Q: The target is an HTH deoR-type domain-containing protein from the Parcubacteria group.

Target sequence: MPAPEPPQAATSAPAIPAPASTSSPQATHAARDLLVKARATIQDRKHKKLEKILEALTVKGKITNDEVEKLLHVSDATATRYLSALEKEGKIQQVGRTGKAVEYTRI

Starting nanobody, numbered sequentially: QVQLVESGGGLVQAGDSLRLSCAASGRTSSILYMGWFRQAPGKERERVASITISDGSTDYADSVKGRFTISRDNAKRTLYLQMNTLKPEDTAVYYCAANDDTAKVYWGQGTQVTVSS

A model of the two together, with the target as the first chain:
Amino acid sequence: MPAPEPPQAATSAPAIPAPASTSSPQATHAARDLLVKARATIQDRKHKKLEKILEALTVKGKITNDEVEKLLHVSDATATRYLSALEKEGKIQQVGRTGKAVEYTRI
Amino acid sequence: QVQLVESGGGLVQAGDSLRLSCAASGRTSSILYMGWFRQAPGKERERVASITISDGSTDYADSVKGRFTISRDNAKRTLYLQMNTLKPEDTAVYYCAANDDTAKVYWGQGTQVTVSS
């Protein structure tokens, strides 16, 4: 979650960084709004990536970790997390191996 | 929006070959994967073959490996399924499918393939 730096800035105080100490209600509200927007963006990106895996499975049929890495441009660890998440949601299942790679298909 | 129109189905005898075509129109540049599916009466629709647009890699259902070949003509935006050594169990309505980069899947209307013994 991107955390804001303390709000920069902001007052006629010397050009010393304001702090968190200048929390007016409006400033606190604005900081909260930014955090909410950042979280929504992160969740939207994740949902889009998970949907790409599911759509690939709908038409492509089977997919491996390596293919998810290529499809989404993510690390092995991230691909594994995404596949595990879809498996826990009951949206995909393991259906065999090709070589050493586990293959997944859409339920 | 993508539109898919299949053609090339018909009645053939066991052992015959047939080539299906799927013409894609609309915003086809966003398509990531295309494939062929089939549905026999009383059965669920099953995937037959698929192709990844970016690198041309393919995958086939076990029941058609060695007999069917999926291919694509980028210039004409047409997907093909070459079906050789047809068997009565290949009888089905065949559908073209594609998905785009927004996680949407598009389906054609289907073309009937009937293989008599």

A: These binders have been neither made nor tested, so all structures and binding effects are predictions.

Q: The first trial is S50→Y in the binder's CDR2. The serine touches target K60 and hydrogen-bonds to its backbone. What happens?

A: The variant is predicted to bind worse, with no reliable placement on the target. Tyrosine may be too bulky here, and serine stays.

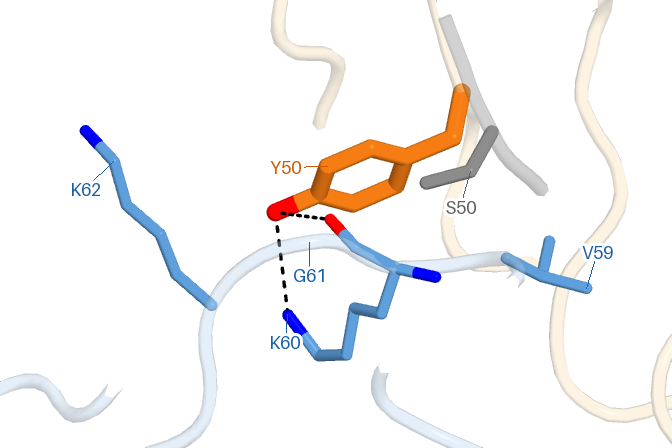
S50→Y near target V59 to K62, with the old side chain gray, the new one orange and target residues blue. In every panel, a dashed line is a polar contact in that particular model; the text counts only contacts that most of the models share.

Q: What about S50→P, at that same contact with target K60?

A: This is predicted to bind better and is kept. Proline rests against K60 without the hydrogen bond. Binder framework residue R47 loses its side contact with K60 but gains hydrogen bonds to the backbone of target L57, T58 and V59. A compact ring may help it settle there.

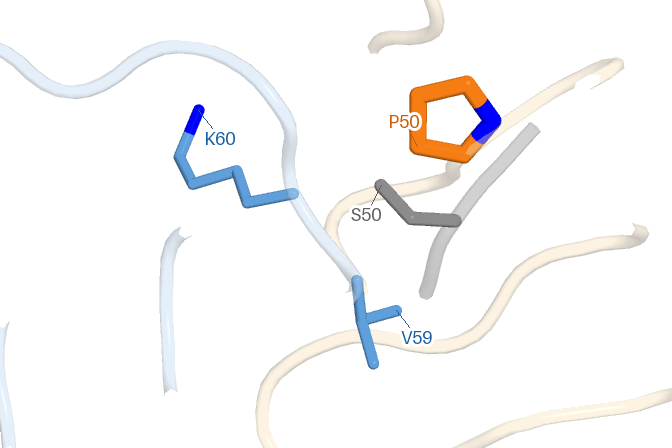
S50→P beside target V59 and K60.

Q: In CDR3, binder N99 touches target V59 and hydrogen-bonds to the backbone of E55. How does N99→F fare?

A: It is predicted to bind better, becoming the best design so far. The ring lies against target E55, A56, V59 and L71. Covering this largely nonpolar patch probably outweighs the lost hydrogen bond.

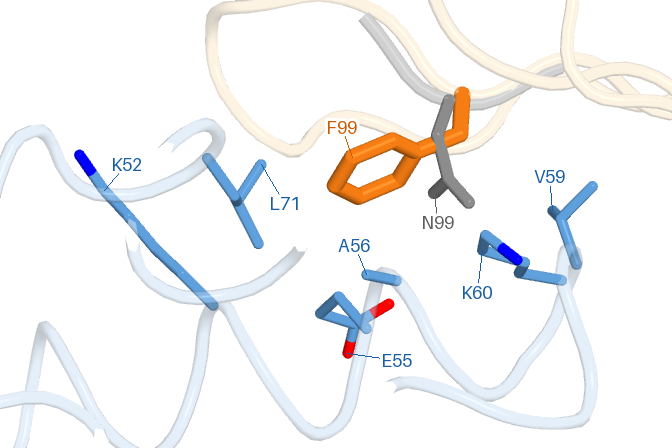
N99→F among target K52, E55, A56, V59, K60 and L71.

Q: And F99→V, replacing the ring on that patch?

A: Valine is predicted to bind worse, so phenylalanine remains. The binder adopts a different pose, with V99 against target L34. Valine is probably too short to span the original patch.

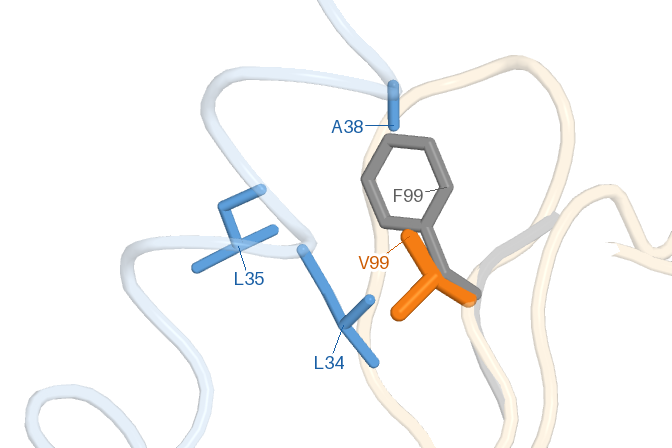
F99→V near target L34, L35 and A38, with the old binder laid onto the new pose.

Q: Binder Y33, in CDR1, lies against target A56 and K60. What does Y33→E do?

A: The variant is predicted to bind far worse and is dropped. Its position is uncertain. Although glutamate could pair with lysine, this spot seems to need the ring's broad surface.

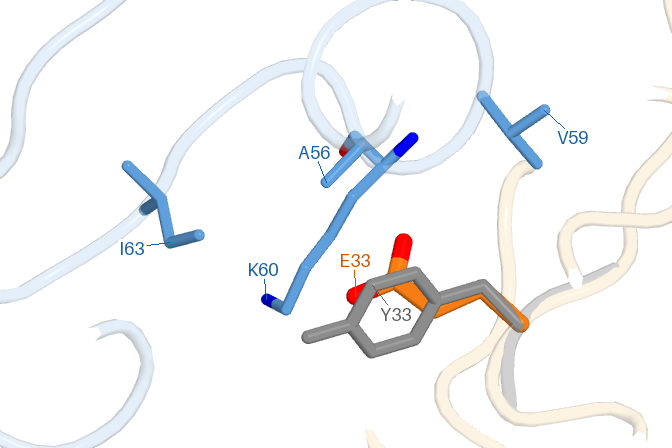
Y33→E laid onto the earlier pose, near target A56, V59, K60 and I63.

Q: Binder F99 still covers target E55, A56, V59 and L71. What about F99→W?

A: Tryptophan is predicted to bind far worse, and no dependable pose emerges. Its double ring may overfill the space, leaving phenylalanine the best fit tried.

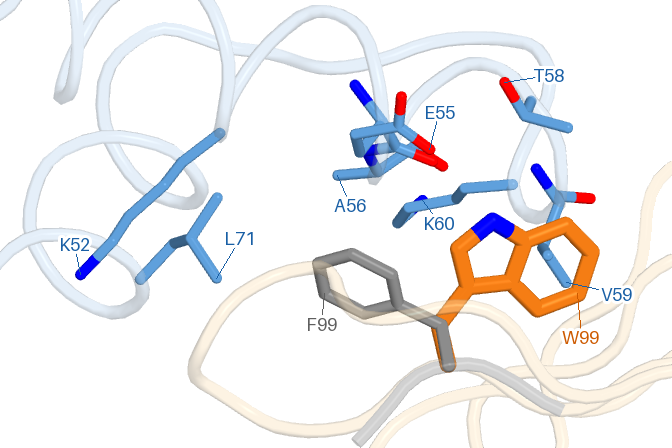
F99→W laid onto the earlier pose, near target E55, A56, V59 and L71.

Q: Binder L32, in CDR1, only grazes target L71. How does L32→P turn out?

A: It is predicted to bind far worse, without a settled pose, and is discarded. So faint a contact hardly explains this; proline may distort the loop carrying binder Y33.

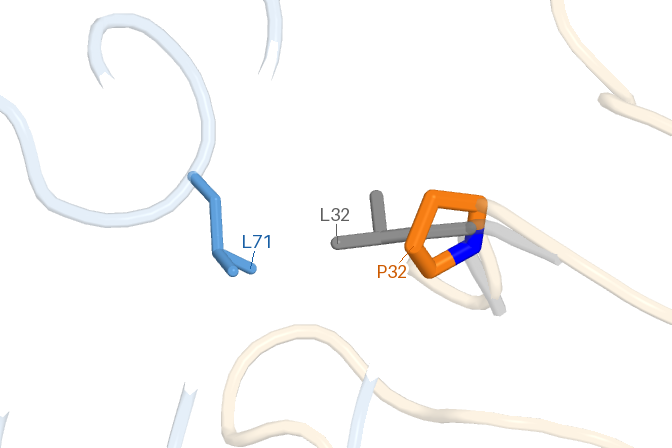
L32→P laid onto the earlier pose, near target L71.

Q: Next is D59→S + V105→G. Binder D59 in CDR2 forms a salt bridge with target K62, and binder V105 in CDR3 touches target V59. What follows?

A: Together they are predicted to bind far worse, and neither is kept. No clear arrangement emerges. Losing the charge pair, the nonpolar contact or both could be responsible.

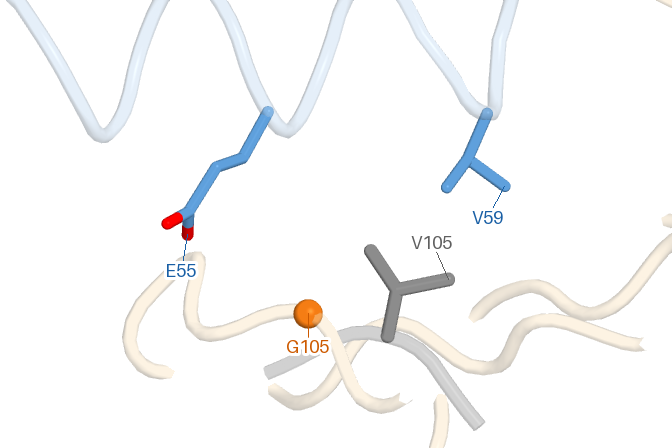
V105→G near target E55 and V59.

Q: What about V105→T alone, at that contact with target V59?

A: Threonine is predicted to bind better and carries forward. It trades the V59 contact for a hydrogen bond to target E55. It likely helps by keeping valine's branched shape while offering the carboxylate a hydroxyl.

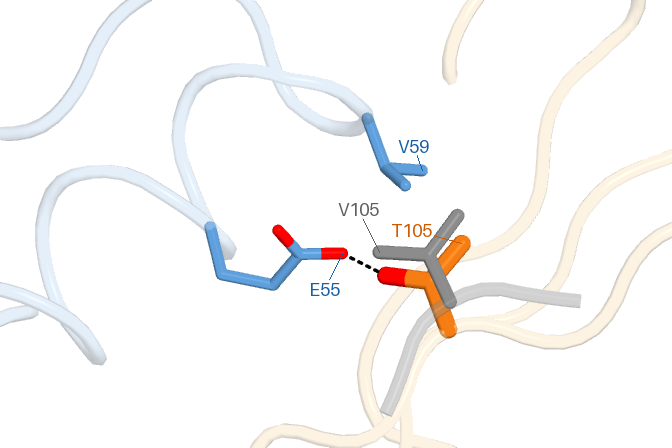
V105→T beside target E55 and V59.

Q: And T105→D, replacing that hydrogen-bond partner of target E55?

A: This is predicted to bind far worse, with no trustworthy pose, so threonine stays. Aspartate normally cannot donate that bond and would probably repel E55.

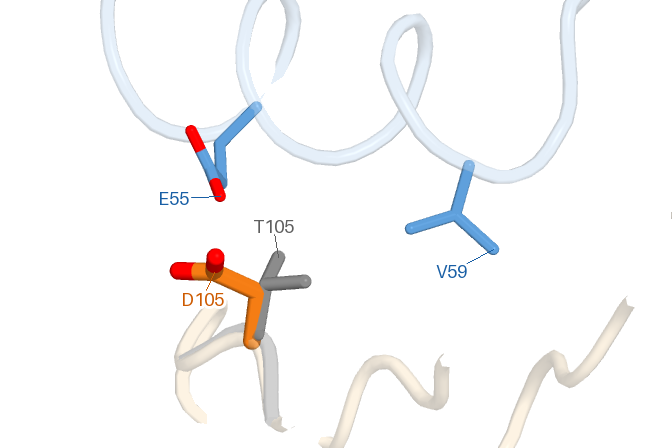
T105→D laid onto the earlier pose, near target E55 and V59.

Q: Binder P50 rests against target K60. What comes of P50→D?

A: The variant is predicted to bind far worse and is set aside. The binder relocates, with D50 touching target L34 and forming a salt bridge with K37. The original site apparently suits a compact, uncharged residue, despite the lysine.

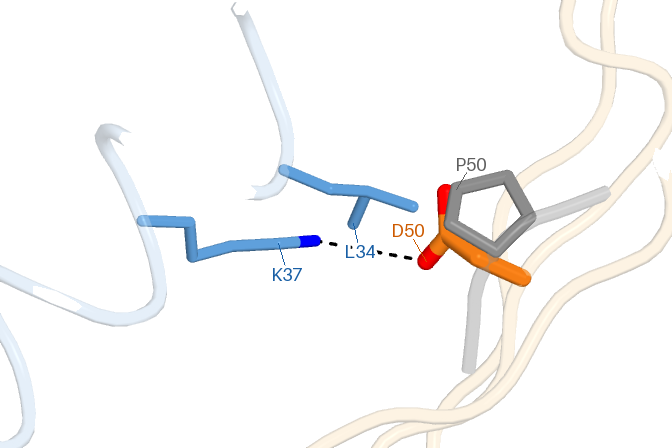
P50→D near target L34 and K37, with the old binder laid onto the new pose.

Q: Now M34→D + D100→V. Binder M34 in CDR1 brushes target V59, while binder D100 in CDR3 has no lasting target contact. What is the result?

A: The pair is predicted to bind better, and both changes join the best design so far. Their own contacts are essentially unchanged, but binder F99 now reaches target K52, and the backbone of binder D101 hydrogen-bonds to that lysine. The loops may have shifted, though neither change can be credited alone.

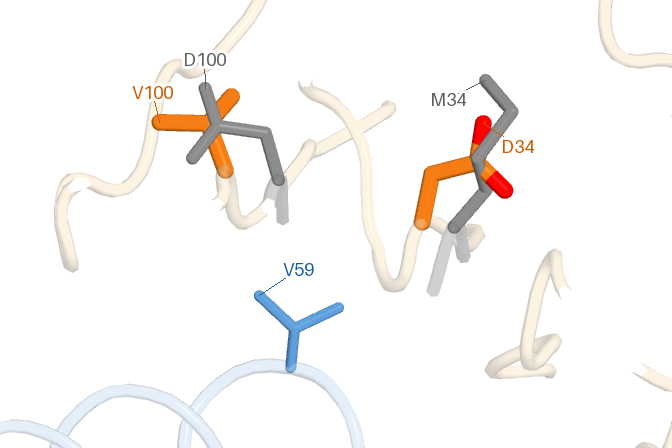
M34→D + D100→V, with target V59.

Q: Binder T105 still hydrogen-bonds to target E55. What does T105→V do in this background?

A: It is predicted to bind far worse, with an unresolved pose, and is not adopted. Valine lacks the hydroxyl, but earlier designs tolerated it, so the bond may matter more after the paired changes.

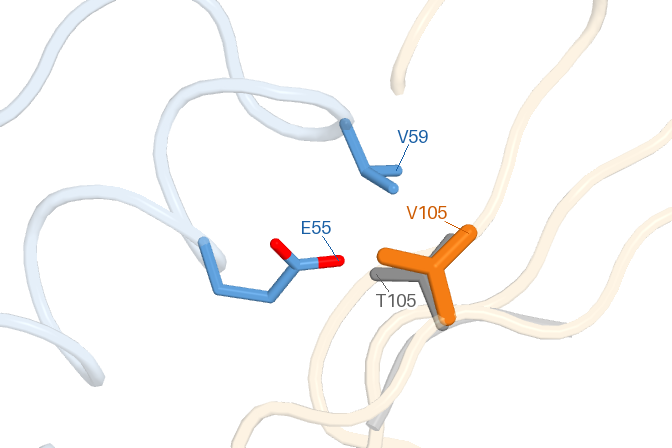
T105→V laid onto the earlier pose, near target E55 and V59.

Q: Binder A97, at the start of CDR3, lightly touches target V59. How about A97→L?

A: Leucine is predicted to bind far worse, so alanine remains. No convincing complex forms, perhaps because the larger side chain crowds V59 or the binder's own residues.

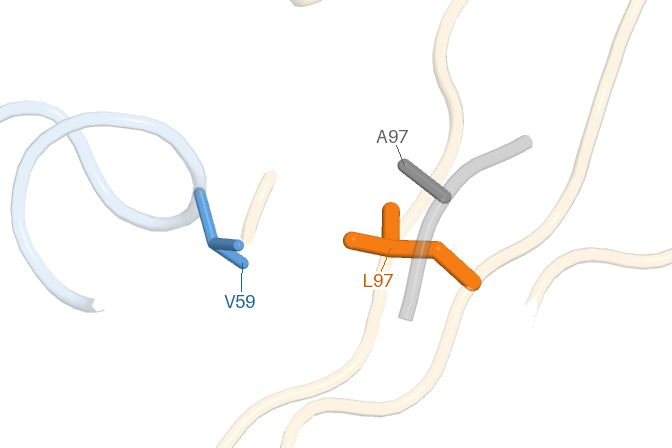
A97→L beside target V59.

Q: Binder T102, in CDR3, makes no consistent target contact. What about T102→S?

A: It is predicted to bind about the same, and threonine stays. Serine makes no steady contact either, so the missing methyl probably matters little.

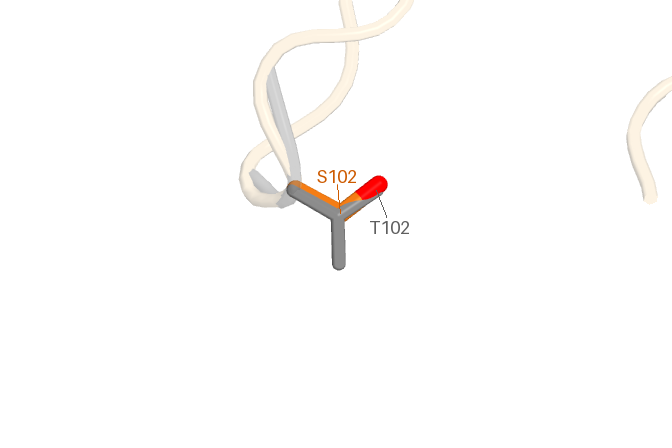
T102→S, with no target residue close enough to draw.

Q: And L32→I + T102→S, where binder L32 skims target L71 and T102 has no steady partner?

A: This pair is also predicted to bind about the same and is not kept. I32 sits more fully against L71, to no evident benefit, while S102 remains free. Unlike proline, isoleucine probably preserves the loop's shape.

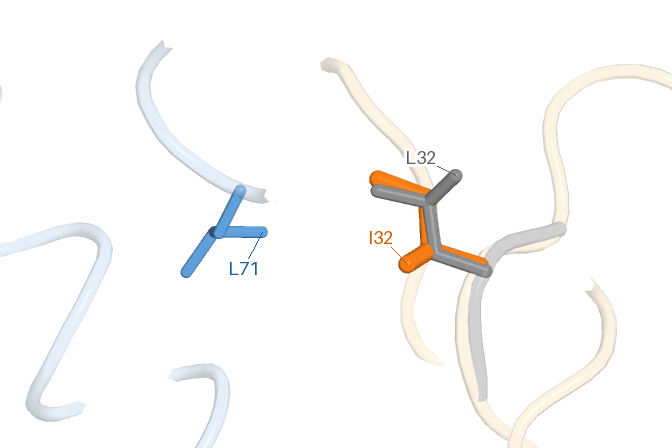
L32→I beside target L71.

Q: Which design is best overall?

A: The one carrying M34→D + S50→P + N99→F + D100→V + V105→T. It is predicted to bind far better than the start, with a confidently modelled interface.

Final sequence: QVQLVESGGGLVQAGDSLRLSCAASGRTSSILYDGWFRQAPGKERERVAPITISDGSTDYADSVKGRFTISRDNAKRTLYLQMNTLKPEDTAVYYCAAFVDTAKTYWGQGTQVTVSS

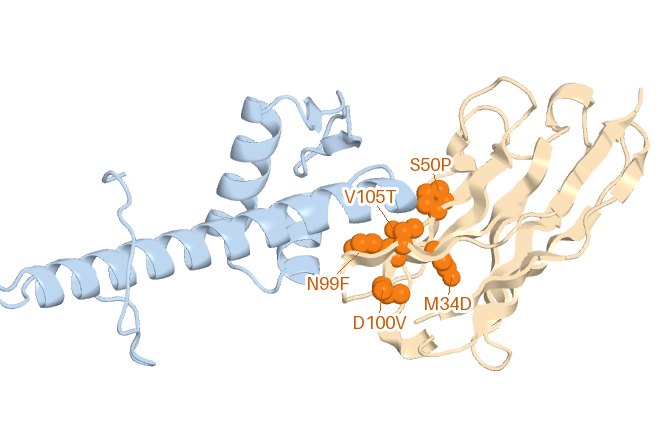
The final complex, with the target pale blue, the binder pale orange and side chains that differ from the start as orange spheres.

Q: What does this target want from a binder?

A: The predictions favor nonpolar coverage of the target's K52 to K60 helix and nearby L71. Binder F99 spans much of this surface, Y33 covers A56 and K60, framework F37 meets V59, and compact P50 rests on K60.

Polar contacts surround that core. Binder R47 bonds to the target backbone at L57 to V59, and the hydroxyl of T105 bonds to target E55. Binder T52 bonds to target K60, binder D59 pairs with target K62, and the backbone of binder D101 meets target K52.

On the binder, the predictions argue against acidic residues at 33, 50 and 105, tyrosine at 50, leucine at 97, proline at 32, valine in place of T105, and either valine or tryptophan in place of F99.